Shaping a nanobody against a Burkholderia DUF5594 protein

A glutamate on one helix of the target, a DUF5594 domain-containing protein from Burkholderia, hydrogen-bonds to a run of backbone in the nanobody examined here. Beside it lie a glutamine, a methionine and several small hydrophobic side chains. Every structure and every change in binding that follows comes from computation, not measurement.

Target sequence: MNPDVRARFETEFAPRIAARVLGLYQPGEVRVDVVPHDGQGSPTCVDVIGLTSTVGLPNRLNARLAWRDDAIDGLLAEPDRSRFDRYLAALPVTIERWQMELPVDFSTRTQRDREILIGDLDFDA

Starting nanobody: QLQLVESGGGLVQAGGSMRLSCAASRNINGYLMGWHRQAPGKQRELVAKIGNELSKYADSVKGRFTISRDNTKNTVYLQMNSLKVEDTAVYYCAATDLLVGETYWGQGTQVTVSS

The two are predicted to dock like this:
């Protein structure tokens, strides 16, 4: 991946993804952060942080969304952003579809340490 | 903490219909809602799930059961038609937090289908 493409993704696109994901929750339930790549192989991420109202209990990483390089390249391929706009519009449905396929054994509070979504999907309505 | 209260269960004749309701103690927008059931001596099984856009059904109930949600009333419904004796079970409402996977359960409501 071209470093300029990753920089554009982190500064122009990932914040819009984070905002879309934040909108899935009631106010005060989560914080959604863009986490830049670390230059050592860690990808650009969007982290969903579960906020607690219990004194002394730390916030939790609920989910970590990350993208393969070819998915980022695909999302930014069109100069008019039409591919990204379709992706962003479909993102709530993409998340629901993914979660509908999870086994029932995810019935506890604990989703492992973290989850990674890799998203460049053709979305059927 | 999210609380779920089921209602609408009872005794019904085979071939009949029944509607279950599940009232949530707060807004369900961030939740994947569902119904599960447990017959005596069997494991709890998925009946249906519904998000804001999508729904999914167990094969054994497709075409007979319909799940729906009303976010303004914080309520999810299960319409059960063409009931069979095999549908006899305790039905549980479930809510799963999106992306987190945490699930909250109701206390259950008994559905008994007589031949």
């Amino acid at each position: 991946m071209n470093p300029d493409v990753r920089a554009r993704f982190e500064t122009e696109f990932a914040p819009r993804i984070a905002a879309r994901v934040l909108g899935l929750y009631q106010p005060g339930e989560v914080r959604v952060d863009v986490v830049p790549h670390d230059g050592q192989g860690s990808p650009t991420c969007v982290d969903v942080i579960g906020l607690t109202s219990t004194v002394g209990l730390p916030n939790r990483l609920n989910a970590r969304l990350a993208w393969r390089d070819d998915a980022i390249d695909g999302l930014l391929a069109e100069p008019d952003r039409s591919r990204f706009d379709r992706y962003l519009a479909a993102l709530p449905v993409t998340i629901e579809r993914w979660q509908m396929e999870l086994p029932v054994d995810f019935s506890t509070r604990t989703q492992r340490d973290r989850e990674i979504l890799i998203g460049d999907l053709d979305f059927d309505a | 903490q999210l609380q779920l209260v089921e209602s609408g269960g009872g005794l019904v004749q085979a071939g009949g219909s029944m509607r279950l309701s599940c009232a949530a103690s707060r807004n369900i927008n961030g939740y994947l809602m569902g119904w599960h059931r447990q017959a005596p001596g069997k494991q709890r099984e998925l009946v249906a799930k519904i998000g804001n856009e999508l729904s999914k059904y167990a094969d054994s109930v497709k075409g007979r059961f319909t799940i729906s949600r009303d976010n303004t009333k914080n309520t999810v419904y299960l319409q059960m038609n063409s009931l069979k004796v095999e549908d006899t079970a305790v039905y549980y409402c479930a809510a799963t937090d999106l992306l987190v996977g945490e699930t909250y359960w109701g206390q259950g409501t008994q559905v008994t289908v007589s031949s």

Residues are numbered sequentially along each chain, not by an antibody scheme. The glutamate is target E96, and its partners are N52, E53 and L54 in the binder's CDR2. CDR1 rests against target Q26, Q99 and M100, while CDR3 reaches target Y25, N62, I95, E96 and Q99. Each mutant is made from the best design so far, called the reference, and is judged against it.

The first mutant carries E53Y in CDR2. The glutamate lies against target V93 and bonds through its backbone to E96. The edit is predicted to make the nanobody a tighter binder, and this mutant becomes the reference. Tyrosine keeps the backbone bond and spreads across target P92, V93 and E96, although a salt bridge from binder K56 to target E101 is lost. The gain probably comes from covering more of the helix while removing a negative charge near E96.

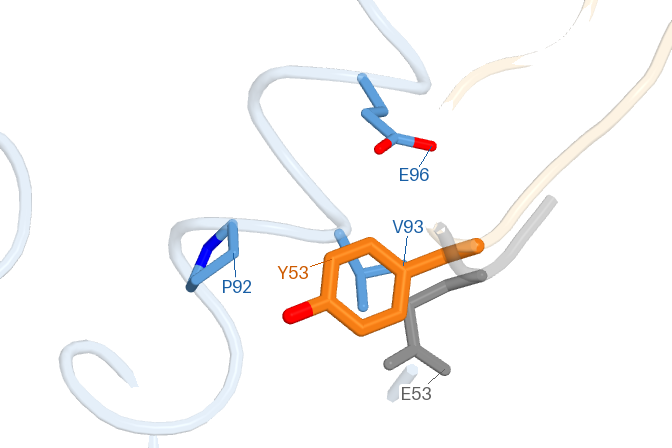
E53Y beside target P92, V93 and E96, with the old side chain in gray, the new one in orange and target residues in blue. These views use one predicted model apiece and draw its polar contacts as dashes; the text goes by what most predictions agree on, which may be fewer bonds.

K56D reverses the charge of a CDR2 lysine that now only grazes target M100. Relative to the reference, predicted binding deteriorates, so lysine stays. The aspartate finds no lasting partner. So little contact is lost that the cause may be electrostatic, since this position faces an acidic neighborhood that includes target E101.

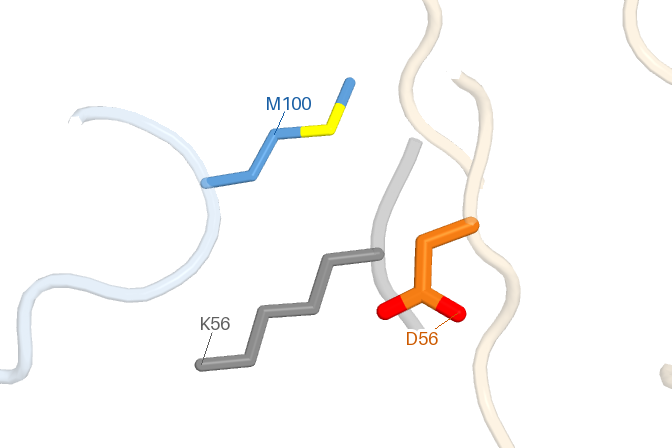
K56D shown with target M100.

In CDR1, N29T replaces an asparagine that hydrogen-bonds to the backbone of target L24. For this edit, computed binding is steady, and the reference is unchanged. Threonine merely brushes target L24 and Q26. The lost bond seems to be worth little, perhaps because water can satisfy the same groups.

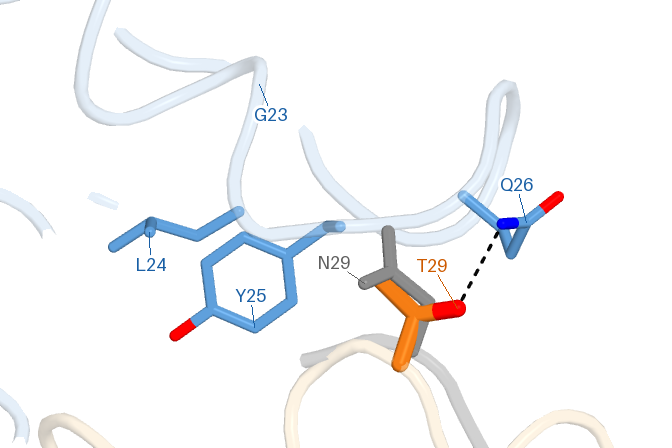
N29T beside target G23, L24, Y25 and Q26.

G30A adds a methyl group to the next CDR1 residue, whose backbone bonds to that of target L24. The edit is expected to leave binding as is, and it is not kept. Alanine rests on target Y25 in place of that bond, which suggests a roughly even trade.

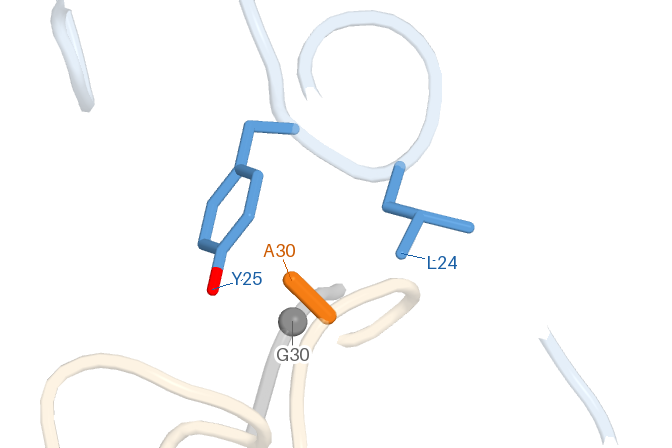
G30A with target L24 and Y25.

L32Q alters a CDR1 leucine that sits against target Q99 and M100. The mutant is predicted to be a looser binder than the reference and is set aside. Glutamine reaches the same residues, so the difference probably lies in chemistry: a polar amide is costlier to take out of water and a poorer partner for methionine.

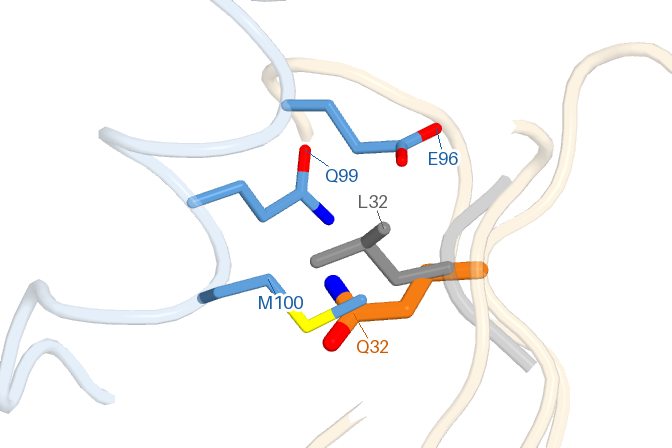
L32Q near target E96, Q99 and M100.

In CDR3, D97S replaces an aspartate that hydrogen-bonds to target Y25 through its side chain and to Q99 through its backbone. Modelled binding persists unchanged, and the reference keeps aspartate. Serine retains only the backbone bond, while binder K56 regains its salt bridge to target E101. Either the bond to Y25 contributes little or these changes offset each other.

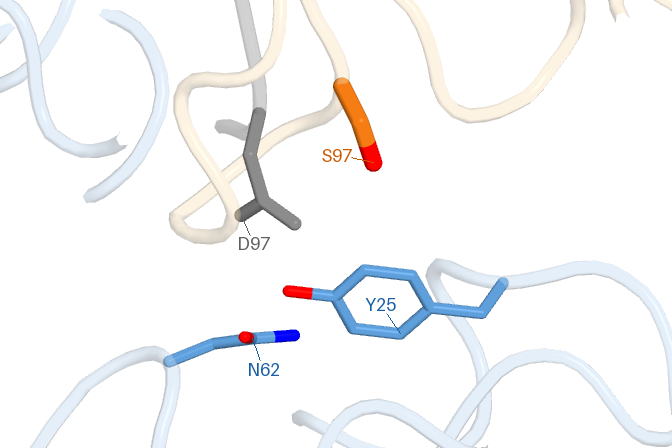
D97S with target Y25 and N62.

G51R puts arginine in place of a CDR2 glycine that lightly touches target E96 and M100. Predicted binding is much lower, and the edit is dropped. The mutant cannot be placed reliably on the target, so there are no new contacts to read. A plausible cause is that the loop lies too close to the helix to admit a long side chain.

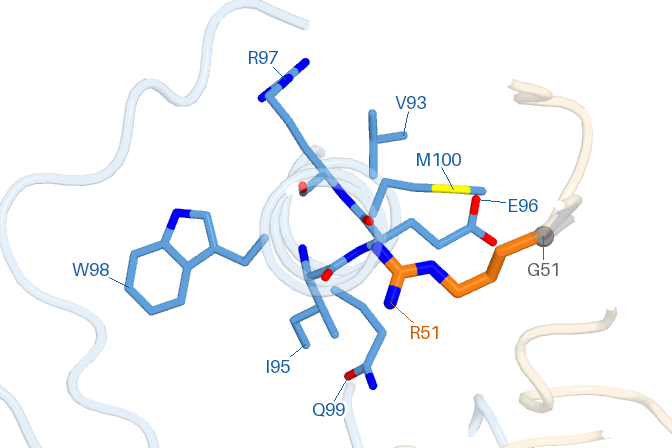
G51R laid onto the reference's pose, with target V93 and I95 through M100.

G51N gives the same glycine, at the fringe of target E96 and M100, a shorter, neutral side chain. It is expected to weaken binding greatly, and glycine remains. Again no dependable bound arrangement emerges. Arginine's charge and length therefore seem not to be the whole explanation. Even modest bulk may be too much, or the loop may need backbone angles that favor glycine.

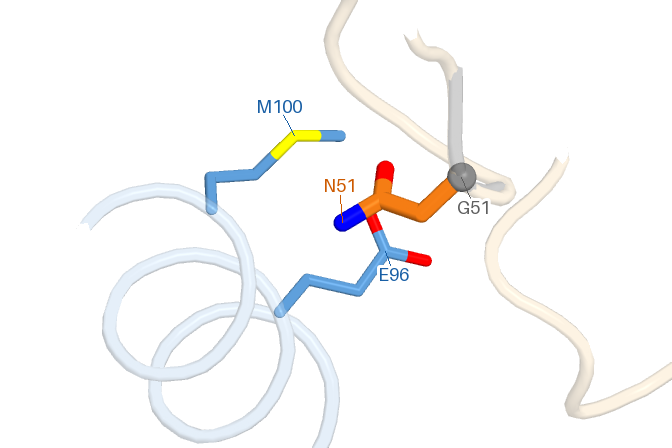
G51N laid onto the reference's pose, with target E96 and M100.

Y53D exchanges the CDR2 tyrosine covering target P92, V93 and E96 for aspartate. The prediction is a looser binder, so tyrosine is retained. Aspartate preserves the backbone bond to E96 but packs only against V93, and its carboxylate sits close to that of E96. Reduced coverage and charge repulsion are the likely costs, consistent with the earlier comparison of glutamate and tyrosine.

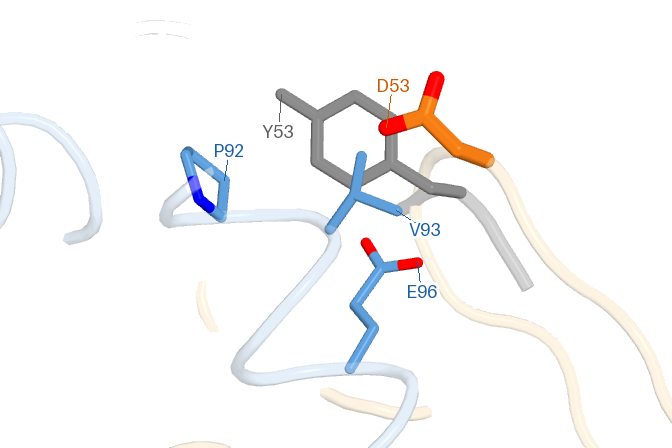
Y53D beside target P92, V93 and E96.

G51D introduces an acid at the CDR2 glycine that skims target E96 and M100. Relative to the reference, computed binding deteriorates sharply, and the mutant is discarded. It too has no trustworthy placement. Repulsion from E96 could contribute, but positive, neutral and negative replacements all fare badly, which points more toward limited space or loop shape.

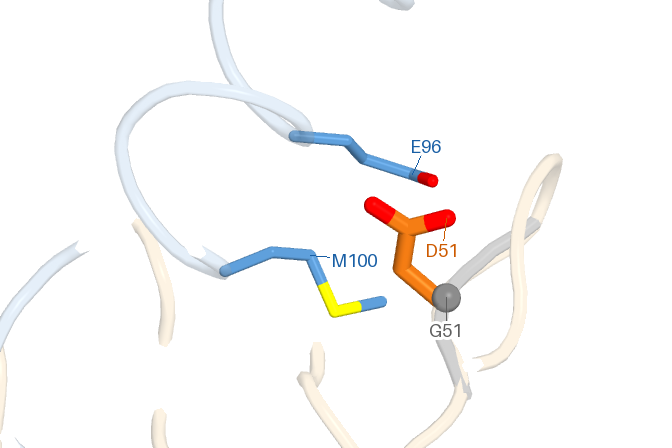
G51D laid onto the reference's pose, with target E96 and M100.

L32Y places an aromatic ring where the CDR1 leucine meets target Q99 and M100. For this mutant, predicted binding is far lower, and leucine stays. Tyrosine still touches Q99 but loses M100. Taken with the glutamine mutant, this suggests that the position needs both nonpolar character and a shape that fits against the methionine.

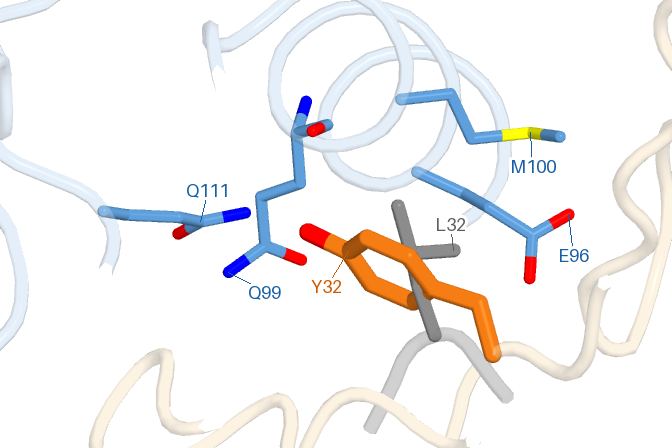
L32Y among target E96, Q99, M100 and Q111.

G30S revisits the CDR1 glycine whose backbone pairs with that of target L24. The edit is expected to improve binding, and it joins E53Y in the reference. Serine lies against target Y25, and binder D97 now packs there too, while binder K49 loses contact with target M100. Alanine also reaches Y25 without benefit, so the hydroxyl or the adjustment around it probably matters, though the contacts do not settle how.

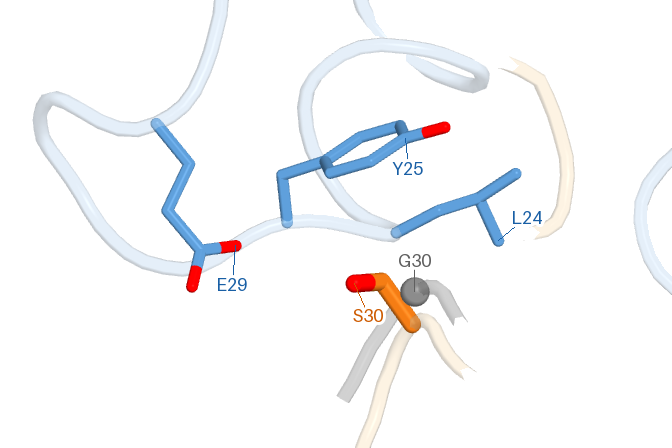
G30S with target L24, Y25 and E29.

S30I swaps that serine on target Y25 for a larger, branched hydrophobe. This is predicted to make the nanobody a looser binder, and serine is kept. Isoleucine touches target L24 as well as Y25, binder Y31 gains a bond to the backbone of target T54, and binder K49 returns to target M100. These added contacts do not explain the decline. The position may simply suit a small polar group better than a bulky one.

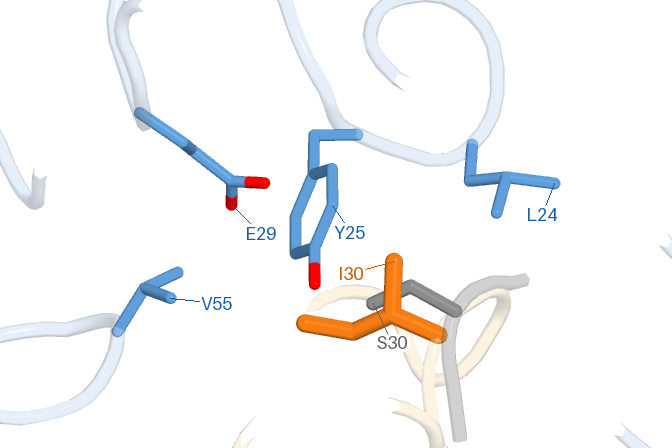
S30I among target L24, Y25, E29 and V55.

L54I moves the branch point of a CDR2 leucine that contacts target V93, R97 and M100 and bonds through its backbone to E96. Computed binding persists unchanged, so the reference stands. Isoleucine gives up V93 but keeps the rest, and binder K49 again meets target M100. Either isomer apparently covers this part of the helix adequately.

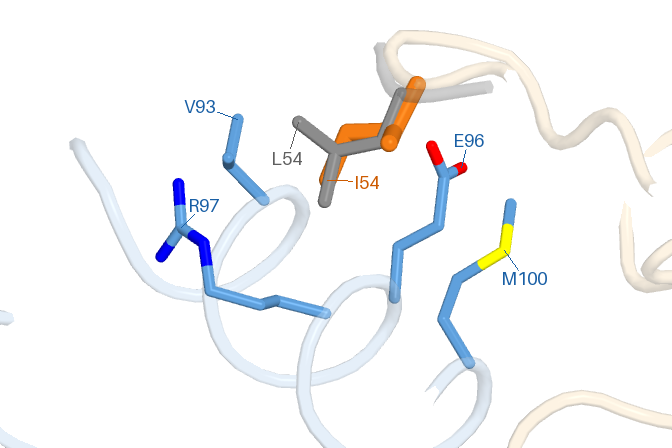
L54I beside target V93, E96, R97 and M100.

L98I makes the same exchange in CDR3, where leucine leans on target E96 and forms a backbone bond to Q99. Modelled binding to the target is steady, and the edit is not carried forward. Isoleucine holds both interactions and also packs against Q99. Similar size and hydrophobicity probably make the two interchangeable here.

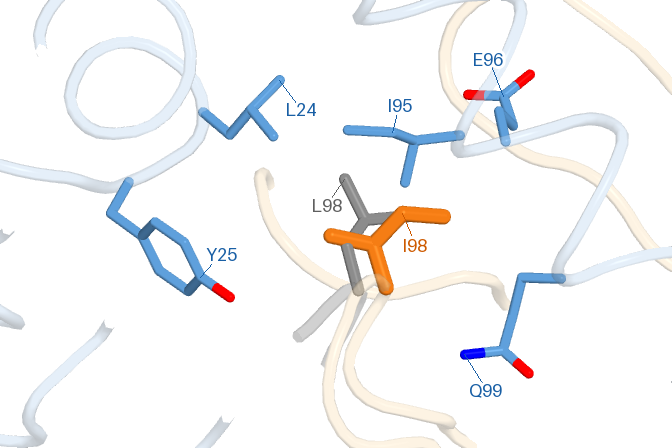
L98I with target L24, Y25, I95, E96 and Q99.

S55W installs tryptophan at a CDR2 serine that has only glancing contact with target M100. It is expected to leave binding as is, and serine remains. The large ring engages M100 no more than serine does, so it probably points away from the interface, where extra size brings neither packing nor a clash.

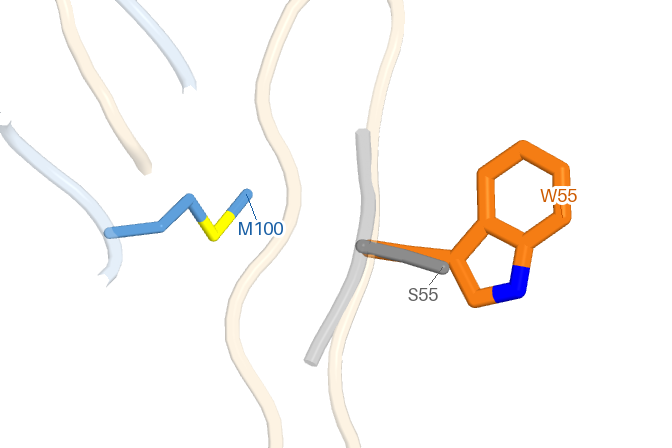
S55W shown with target M100.

D97L replaces the CDR3 aspartate, which now both packs against and hydrogen-bonds to target Y25 and has a backbone bond to Q99. The mutant is predicted to be a tighter binder and becomes the reference. Leucine lies against target Y25 and E29, and the nanobody shifts on the target. Binder S30 gains a hydrogen bond to target E29, binder K49 regains target M100, and the backbone bond of binder L98 moves from target Q99 to Y25. Binder W105 parts from target F106. Since removing the charge with serine made no difference in an earlier reference, the benefit likely comes from nonpolar packing and the accompanying shift.

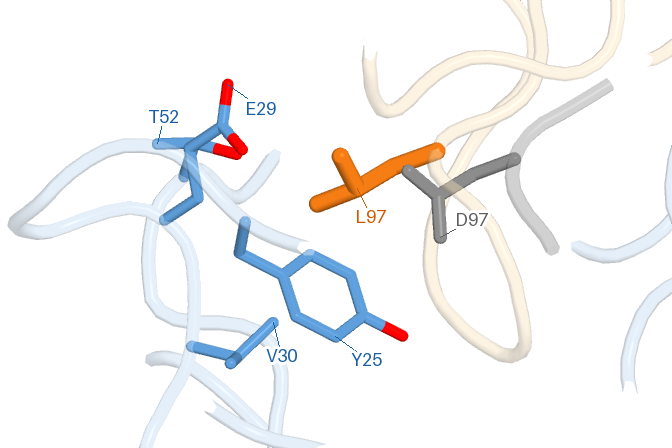
D97L among target Y25, E29, V30 and T52.

L99R brings a charge to a CDR3 position where leucine rests on target I95 and bonds through its backbone to target Q99. Relative to the reference, predicted binding deteriorates severely, and the edit is rejected. Arginine keeps the backbone bond but leaves I95 for target Q99 and L102. Binder L98 gains contact with target Q99 and binder W105 with target F106, while binder T103 loses its hold on target S107. The loss of hydrophobic packing on I95 is probably a major cost.

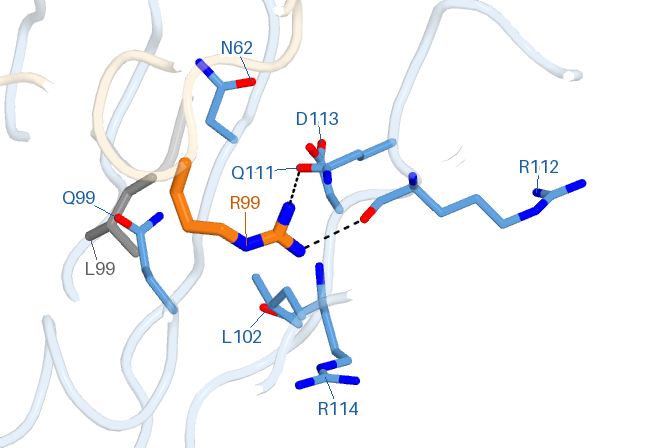
L99R with target N62, Q99, L102 and Q111 through R114.

N27Y changes a CDR1 asparagine that lies against target Q26. For this edit, computed binding is steady, and asparagine stays. Tyrosine touches the same glutamine, while binder T103 loses its bond to the backbone of target S107. The ring finds no additional partner, as might be expected at the rim of an interface.

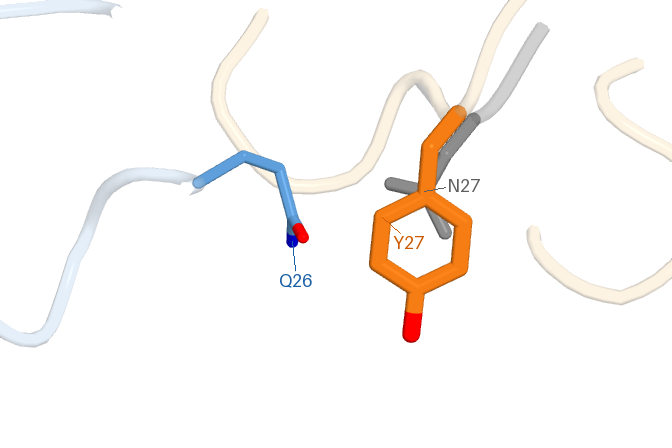
N27Y beside target Q26.

The best design overall carries E53Y, G30S and D97L. It is predicted to bind far better than the starting nanobody, and its interface is modelled with confidence.

Final nanobody: QLQLVESGGGLVQAGGSMRLSCAASRNINSYLMGWHRQAPGKQRELVAKIGNYLSKYADSVKGRFTISRDNTKNTVYLQMNSLKVEDTAVYYCAATLLLVGETYWGQGTQVTVSS

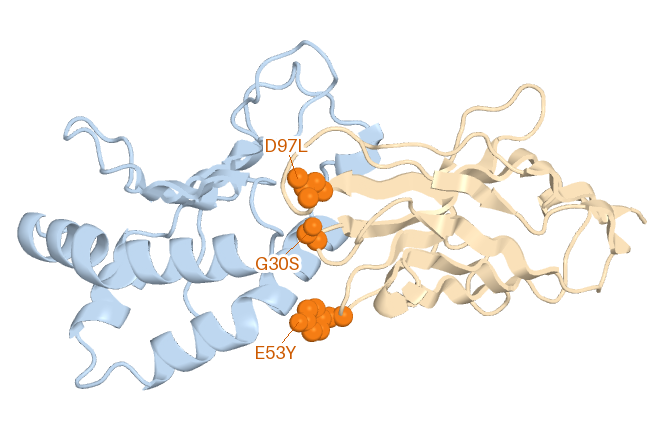
The whole final complex, with the target in pale blue, the binder in pale orange and the side chains that differ from the start as orange spheres.

Against this target, the predictions favor a binder that covers the helix from P92 to M100 with nonpolar side chains while offering backbone hydrogen bonds to E96 and Q99. In the nanobody, that means an aromatic ring at position 53, leucine or isoleucine at 54, leucine at 32 against target M100, and leucine at 99 against target I95. Glycine is strongly preferred at binder position 51, despite making little contact. Around target Y25 and E29, the favored pair is a small polar serine at binder position 30 and a hydrophobic leucine at 97. Binder V100, T103 and Y104 extend the modelled interface, but no mutant tests their importance.

The replacements tried at binder positions 27, 29, 55 and 98 are tolerated without gain. The predictions argue against acids at binder positions 53 and 56, a side chain at 51, a bulky branched residue at 30, a polar or aromatic substitute at 32, and arginine at 99.